Side-chain variants of a minibinder against a RelE/ParE family toxin

An arginine in a target loop is the most distinctive residue of this site, lying against both the first and second helices of a 94-residue minibinder. The target is a type II toxin-antitoxin system RelE/ParE family toxin from an Acidimicrobiia bacterium, possibly a single domain of it. All structures and binding effects described here come from computation, not from experiment.

Target sequence: MMPRRRDRVAPPPRKGGWDCRYASNAAANSWGQFGASVPNNIRSAWELITADPRNRSKRQHPLRGRFATATVNGIQLPQWQYEVTGGGRIWYCIDDDKKTIWVTAVHPGHPKATE

Starting binder sequence: EEERERYDRLVEEGLEELAEEIGDNEAALLYFLDAMVAFEYELDGDEFLNMSEEEQDEYLDEIIEEYGFYSPEDFTPEELSIIRKKINEVLEAQ

Modelled complex:
């Protein structure tokens, strides 16, 4: 809970912005692994999602059908997708009551040129 | 805005019908959703509708490869044909 000596400094959310948290340990692990491979792209995604989680663009949109919601801490919340370059996808839920984005999944995609 | 809401309803209905026909292939359902977003923002729906079925299949195969999220093993040719038909139905109804 409390930060310790040598911890990486985490910037606070911007005024008016959204907090961003992992919905599960699996999401945290996937975010870490994908972020290590594409750190600039995942940082840009984090900034755009936390600034406006309901922005609609070619990269950012609500999921639909059976994917339209996910349960986070026992609460069913709307779920969205953000497309990160290289075919990766971030799935997240929007929690208005807590002004929080819950990352529910990170799908890294399939490498196109693996050797 | 009314056009976006109409498009959203057509996509939602198309997804429900696709799920009934294909079942639980989540990759196919997610591909359909991604394709409909692409047709909303960057792809020319009228150009696609003017292609022959063979041209449309080749076009969708190229999009699957380009997106990198999906692989050819995620889809059968039958599944891709069903997705193609559903995309045509949504774009024609728009």
């Amino acid at each position: 809970m409390m930060p310790r000596r040598r911890d990486r400094v985490a910037p606070p959310p911007r005024k008016g912005g959204w907090d961003c948290r992992y919905a599960s340990n699996a999401a945290a692990n996937s975010w870490g692994q994908f972020g290590a491979s594409v750190p600039n792209n995942i940082r840009s995604a984090w900034e755009l999602i936390t600034a406006d989680p309901r922005n609609r663009s070619k990269r950012q949109h609500p999921l639909r059908g059976r994917f339209a919601t996910a349960t986070v801490n026992g609460i069913q919340l709307p779920q969205w997708q953000y497309e990160v370059t290289g075919g990766g996808r971030i799935w997240y839920c929007i929690d208005d009551d807590k002004k929080t984005i819950w990352v529910t999944a990170v799908h890294p995609g399939h490498p196109k040129a693996t050797e | 805005e009314e056009e976006r809401e109409r498009y959203d309803r057509l996509v939602e209905e198309g997804l429900e019908e696709l799920a009934e026909e294909i079942g639980d292939n989540e990759a196919a359902l997610l591909y359909f959703l991604d394709a409909m977003v692409a047709f909303e923002y960057e792809l020319d729906g009228d150009e696609f509708l003017n292609m022959s079925e063979e041209e449309q299949d080749e076009y969708l195969d190229e999009i699957i490869e380009e997106y990198g999220f999906y692989s050819p093993e995620d889809f059968t040719p039958e599944e891709l044909s069903i997705i193609r038909k559903k995309i045509n139905e949504v774009l024609e109804a728009q």

That arginine, target Arg64, belongs to a basic surface that includes Arg56, Lys58, Arg66 and Arg89, with the aromatic Phe67 and Trp91 alongside. All mutations are in the binder. Each variant is made from and compared with the template, the best design up to that point.

G23A+L30I changes loop residue Gly23, which grazes target Arg66, and Leu30 in helix 2, which rests against target Phe67 and Trp91. Predicted affinity is much lower. Ile30 keeps both aromatic contacts and Ala23 has no stable partner, but the binder shifts, loosening the contacts of its Asp8 and Leu15 with target Arg64. Either lost glycine flexibility or the altered branching at position 30 could be responsible.

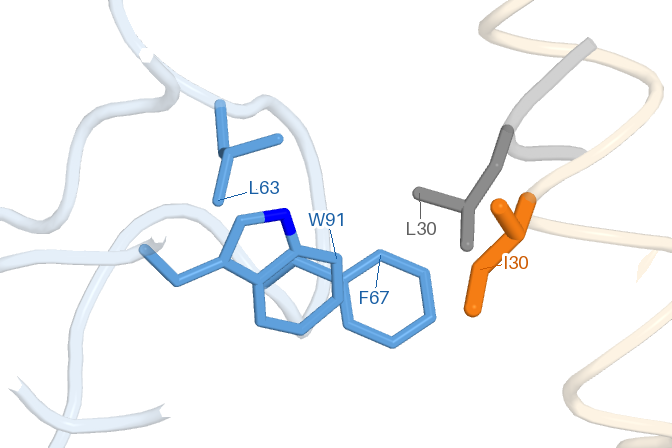
L30I beside target Leu63, Phe67 and Trp91, with the old side chain gray, the new one orange and target residues blue. Only one of the repeated predictions is pictured each time, with dashes for its possible hydrogen bonds; a bond that most other predictions lack is treated as absent in the text.

E12L+L33M+Y67F replaces Glu12 in helix 1, which touches target Arg64 and hydrogen-bonds to the Gly65 backbone, and Leu33 in helix 2, also against Arg64. Binder loop residue Tyr67 only skims target Gly86, Gly87 and Arg89. The predicted effect is strongly negative. The complex cannot be modelled reliably, so new contacts are unknown. Removing an acid beside an arginine is one plausible cause.

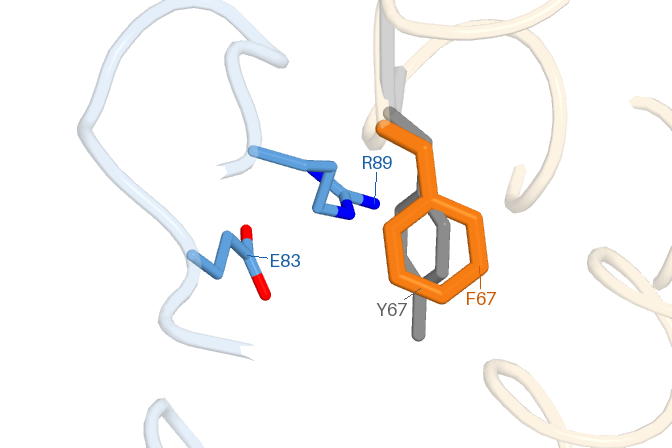
Y67F near target Glu83 and Arg89, with the variant laid onto the earlier design's pose.

L29I+E40Q alters helix 2, where Leu29 lies against target Arg66 and Phe67 and Glu40 forms a salt bridge with target Arg56. The pair is predicted to weaken binding. Ile29 retains only Phe67, and neutral Gln40 finds no lasting partner, so both packing and charge pairing may suffer.

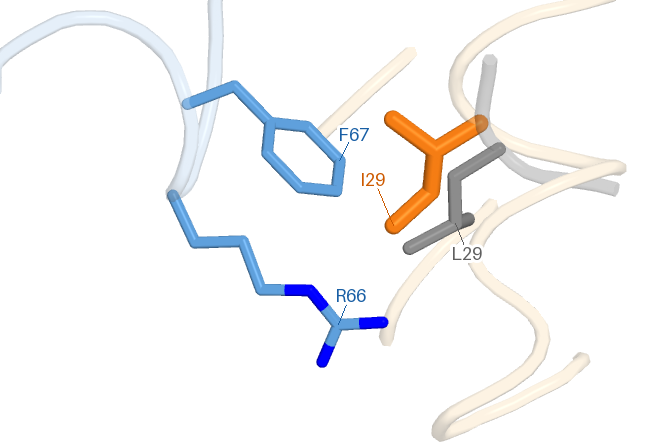
L29I with target Arg66 and Phe67.

L33Q puts an amide in place of the leucine against target Arg64. It is predicted to strengthen binding and becomes the template. Gln33 preserves the contact and hydrogen-bonds to the Arg64 backbone, while binder Glu12 trades its bond to target Gly65 for a salt bridge with Arg64. Glutamine probably suits this spot because it can both lie along the arginine and satisfy a polar backbone group, which leucine cannot.

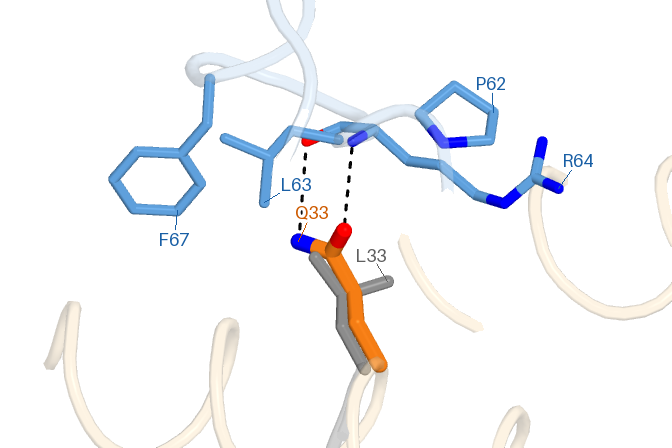
L33Q with target Pro62, Leu63, Arg64 and Phe67.

L15Y+E26D+Y41Q changes Leu15 in helix 1, which contacts target Arg64, and two helix 2 residues, Glu26 against target Phe67 and Tyr41 against target Ser57 and Lys58. Predicted affinity falls sharply. Tyr15 bonds to the Arg64 backbone, Asp26 pairs with target Arg66, and Gln41 keeps its neighbors. Binder Asp8 and Glu12, however, no longer pack against Arg64, which suggests that the larger ring disturbs their arrangement.

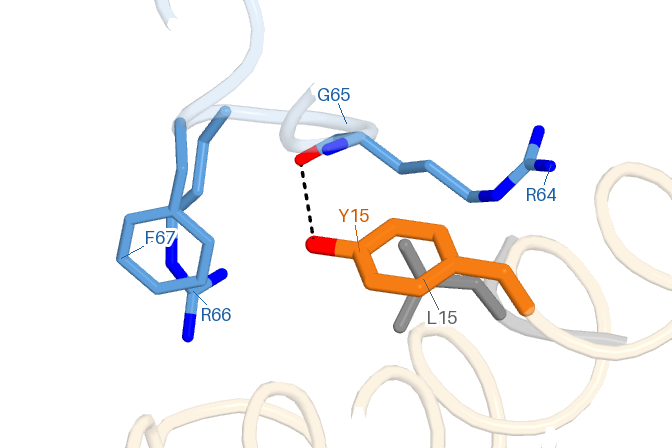
L15Y with target Arg64, Gly65, Arg66 and Phe67.

D74M replaces a loop aspartate that has no persistent target contact. Predicted affinity is essentially unchanged, and the template is kept. Met74 reaches target His110, but this peripheral contact seems to add little.

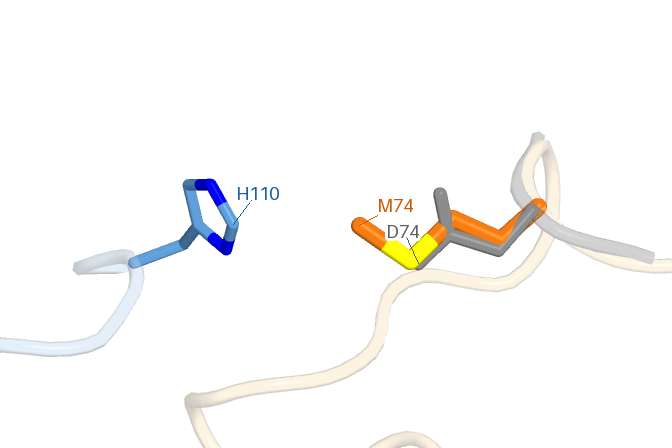
D74M with target His110.

Y41E exchanges the ring lying against target Ser57 and Lys58 for an acid. The predicted effect is negative. Glu41 touches the same residues without forming a salt bridge to the lysine. A broad aromatic face probably covers this patch better than a narrow, charged chain.

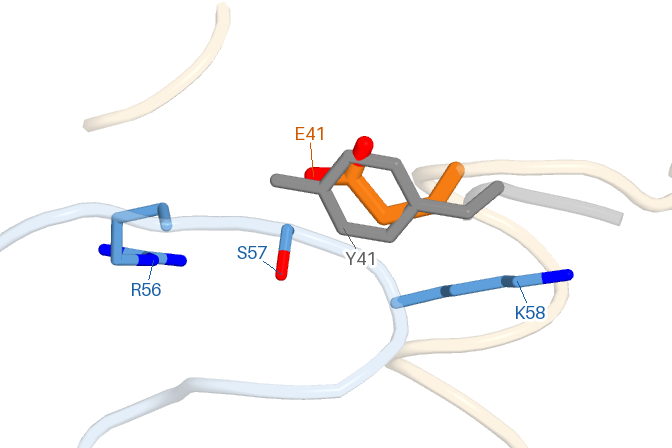
Y41E with target Arg56, Ser57 and Lys58.

L15F enlarges the leucine next to target Arg64. This mutation is predicted to weaken binding. Phe15 additionally reaches target Gly65 and Phe67, but binder Asp8 and Glu12 again lose their packing against Arg64, and the salt bridge from binder Glu40 to target Arg56 disappears. The ring appears to gain contacts at its neighbors' expense.

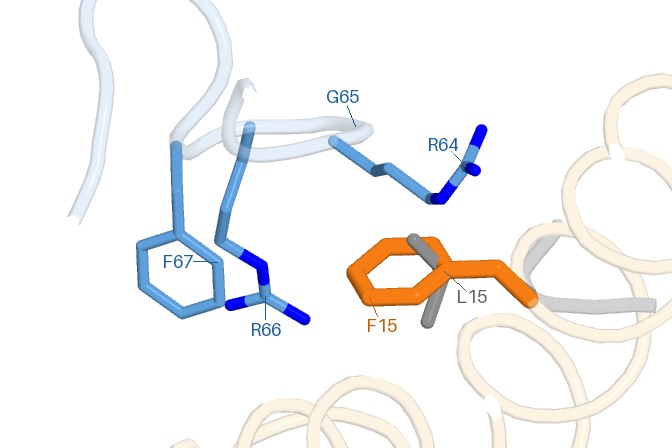
L15F with target Arg64, Gly65, Arg66 and Phe67.

E2T+D34E+E66R lengthens Asp34 in helix 2, which hydrogen-bonds to target Gln81 and pairs with Arg89. Binder Glu2, near the N terminus, and Glu66, in helix 4, have no stable contacts in this template. Predicted affinity is higher, and all three mutations are carried forward. Glu34 keeps both interactions, Thr2 stays clear of the target, and binder Arg66 brushes target Lys112. A longer acid might reach its partners more easily, but the contacts neither explain the gain nor assign it to one mutation.

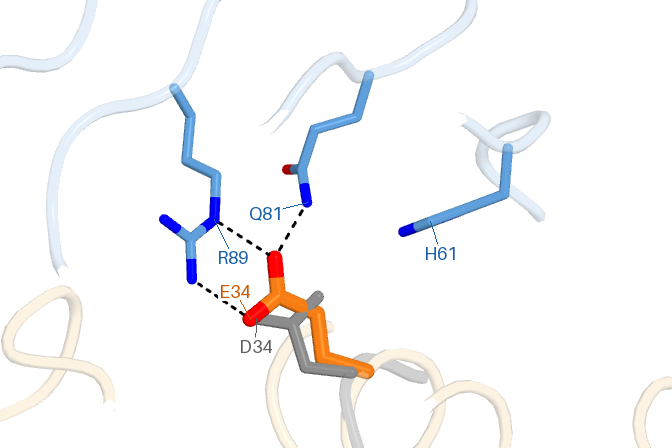
D34E with target His61, Gln81 and Arg89.

E12R reverses the charge of a residue salt-bridged to target Arg64. It is predicted to weaken binding greatly. Arg12 makes no sustained contact, and a hydrogen bond from the binder Gly23 backbone to target Arg66 is also lost. The likely reason is that attraction to Arg64 gives way to repulsion.

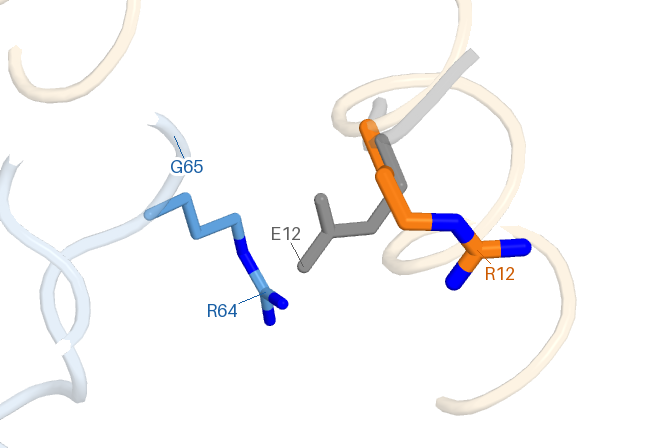
E12R with target Arg64 and Gly65.

L29Y+E34R changes Leu29, now only lightly touching target Arg66 and Phe67, and Glu34, the partner of target Gln81 and Arg89. The predicted effect is strongly negative. Tyr29 spreads across target Gly65, Arg66 and Phe67 and bonds to the Arg66 backbone, while Arg34 pairs with target Glu83. These gains apparently cannot offset losing the Gln81 and Arg89 interactions and the binder Gly23 bond.

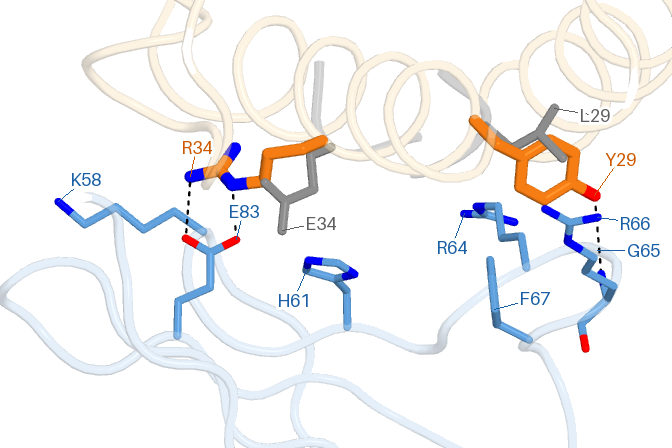
E34R and L29Y with target Lys58, His61, Arg64, Gly65, Arg66, Phe67 and Glu83.

D8N+L29F neutralizes Asp8 in helix 1, which forms salt bridges with target Arg56 and Arg64, and enlarges Leu29 at the edge of target Arg66 and Phe67. Predicted affinity is far lower. Asn8 manages only a hydrogen bond to Arg64, Phe29 has no consistent partner, and binder Glu40 releases Arg56. Lost charge between the arginines is a likely cause, though Phe29 may contribute.

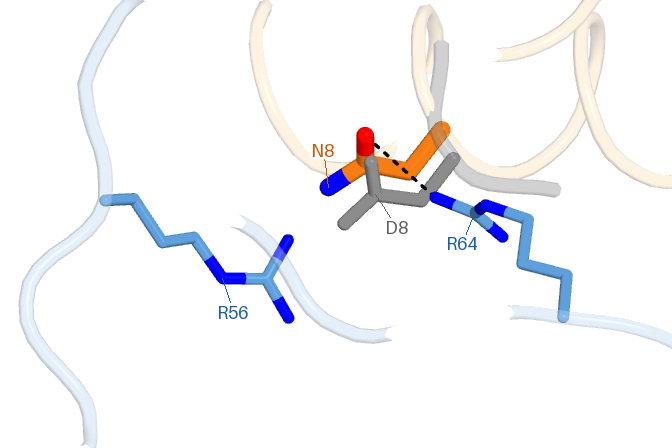
D8N with target Arg56 and Arg64.

D24N+V37I+G68T affects loop residue Asp24, paired with target Arg66, and Val37 in helix 2, against target Lys58 and His61. It also replaces Gly68, in a later loop, which bonds backbone to backbone with target His110. The combination is predicted to weaken binding substantially. Asn24 touches Arg66 without a salt bridge, Ile37 retains only His61, and Thr68 loses the His110 bond. Binder Tyr67 and Tyr70 gain backbone hydrogen bonds, suggesting a loop rearrangement that fails to compensate.

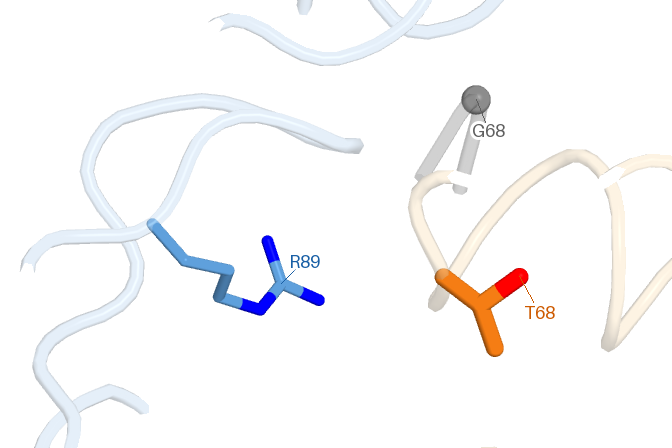
G68T near target Arg89, with the old binder laid onto the new pose.

E12D+D74M shortens the acid paired with target Arg64 and again replaces Asp74, which has no regular partner. The predicted effect is positive, and this variant becomes the template. Asp12 keeps the salt bridge, while Met74 makes no stable contact this time. Since D74M alone was neutral in an earlier template, E12D is the likelier contributor, perhaps because a shorter chain loses less freedom on pairing. The contacts themselves show no clear gain.

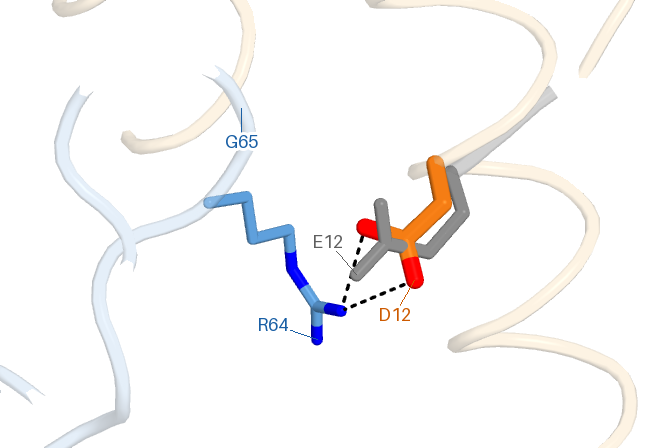
E12D with target Arg64 and Gly65.

E42D shortens a helix 2 acid that now only grazes target Lys58. Predicted affinity stays about level, and the mutation is not retained. Asp42 is equally marginal, so chain length seems to matter little here.

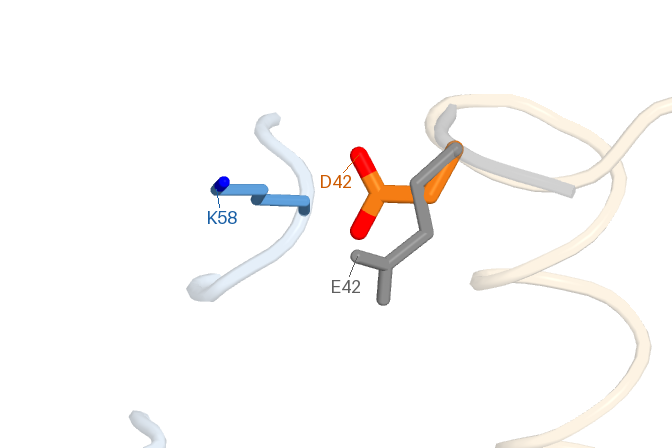
E42D with target Lys58.

L15R introduces a positive charge where leucine lies against target Arg64. A large drop in affinity is predicted. No dependable binding arrangement emerges, so any explanation is tentative, but repulsion between the arginines would fit.

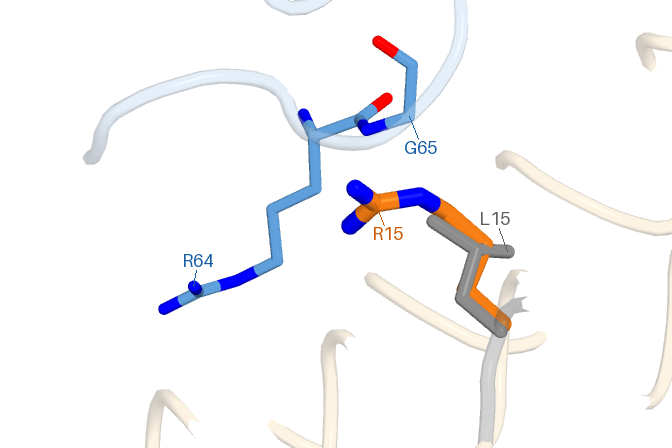
L15R near target Arg64 and Gly65, with the variant laid onto the earlier design's pose.

L15Y+E26D+S71A revisits Leu15, against target Arg64, and Glu26, against target Phe67, together with loop residue Ser71, which skims target His110. Predicted affinity is lower. Tyr15 leaves Arg64 for target Gly65 and the Arg66 backbone, Asp26 again pairs with Arg66, and Ala71 remains peripheral. Binder Asp8 gains a backbone hydrogen bond with Arg64 but stops packing against it, as in the other variants with a ring at position 15, again suggesting crowding.

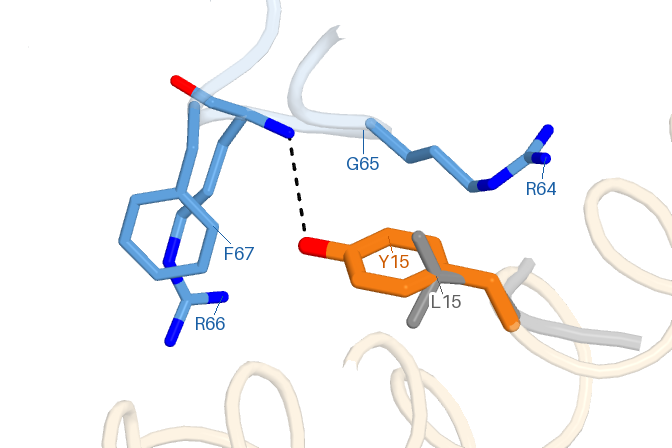
L15Y with target Arg64, Gly65, Arg66 and Phe67.

L30G+V37L removes the side chain resting on target Phe67 and Trp91 and enlarges the one against target Lys58 and His61. The predicted effect is markedly negative. Gly30 has no lasting contact, and Leu37 keeps only His61, although binder Glu42 gains a salt bridge with Lys58. Uncovering the aromatic patch is a probable cost, and glycine may also destabilize helix 2.

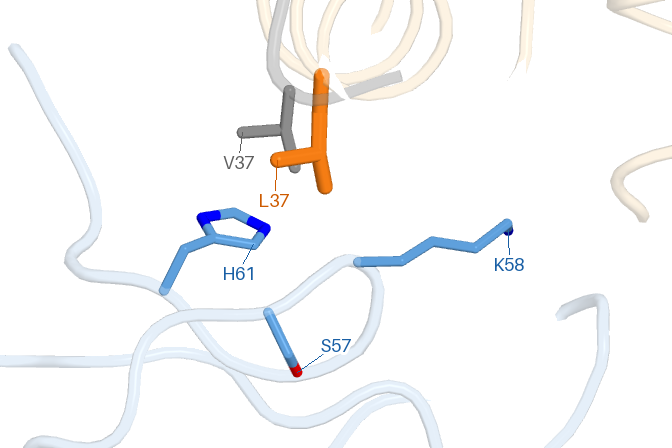
V37L with target Ser57, Lys58 and His61.

L29K+Y41F+R66E changes binder Leu29, marginal to target Arg66 and Phe67, binder Tyr41, against target Ser57 and Lys58, and binder Arg66, which brushes target Lys112. Together they are predicted to weaken binding severely. Lys29 finds no partner, Phe41 extends to target Arg56, and the backbone of binder Glu66 bonds to Lys112. Lysine near target Arg66 may be repelled, but the contacts do not clearly account for the loss.

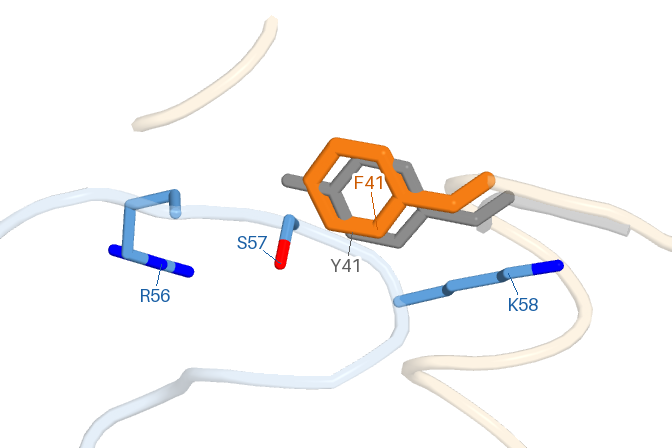
Y41F with target Arg56, Ser57 and Lys58.

The best design overall carries E2T+E12D+L33Q+D34E+E66R+D74M. Its predicted affinity is much higher than that of the starting binder, and its interface is modelled with confidence.

Final binder sequence: ETERERYDRLVDEGLEELAEEIGDNEAALLYFQEAMVAFEYELDGDEFLNMSEEEQDEYLDEIIERYGFYSPEMFTPEELSIIRKKINEVLEAQ

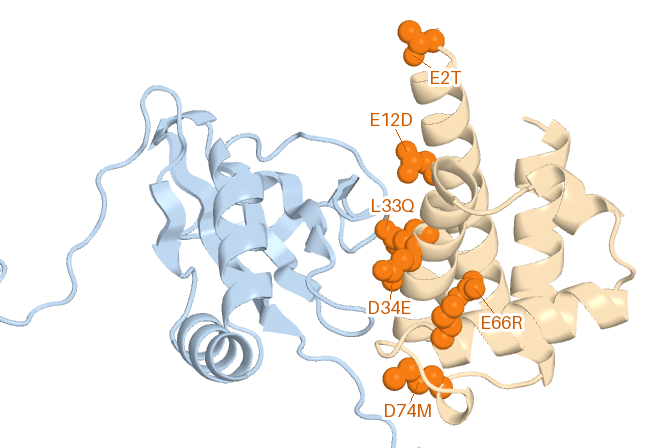
The whole final complex, with the target pale blue, the binder pale orange and side chains that differ from the start as orange spheres.

The predictions favor a binder that surrounds target Arg64 with acids at positions 8 and 12, leucine at 15, and glutamine at 33 to bond with the arginine's backbone. Further acids at binder position 24, facing target Arg66, and at 34, facing target Gln81 and Arg89, complement the basic surface. Binder Leu30 covers target Phe67 and Trp91, Val37 fits against Lys58 and His61, and Tyr41 lies over Ser57 and Lys58. Binder Gly68 bonds to the target His110 backbone, while the adjacent Phe69, never varied, contacts target Gly87, Arg89 and His107. Binder positions 42 and 74 appear tolerant of the changes tried.

Single mutations argue against positive charge at binder positions 12 and 15, an aromatic ring at 15, and an acid at 41. Evidence from combined mutations is less specific, but disfavors neutralizing the interface acids, reversing the charge at 34, enlarging Val37, or replacing Leu29, Leu30 and the glycines at 23 and 68. Extra contacts are not enough to raise predicted affinity, particularly when they disturb the side chains around target Arg64.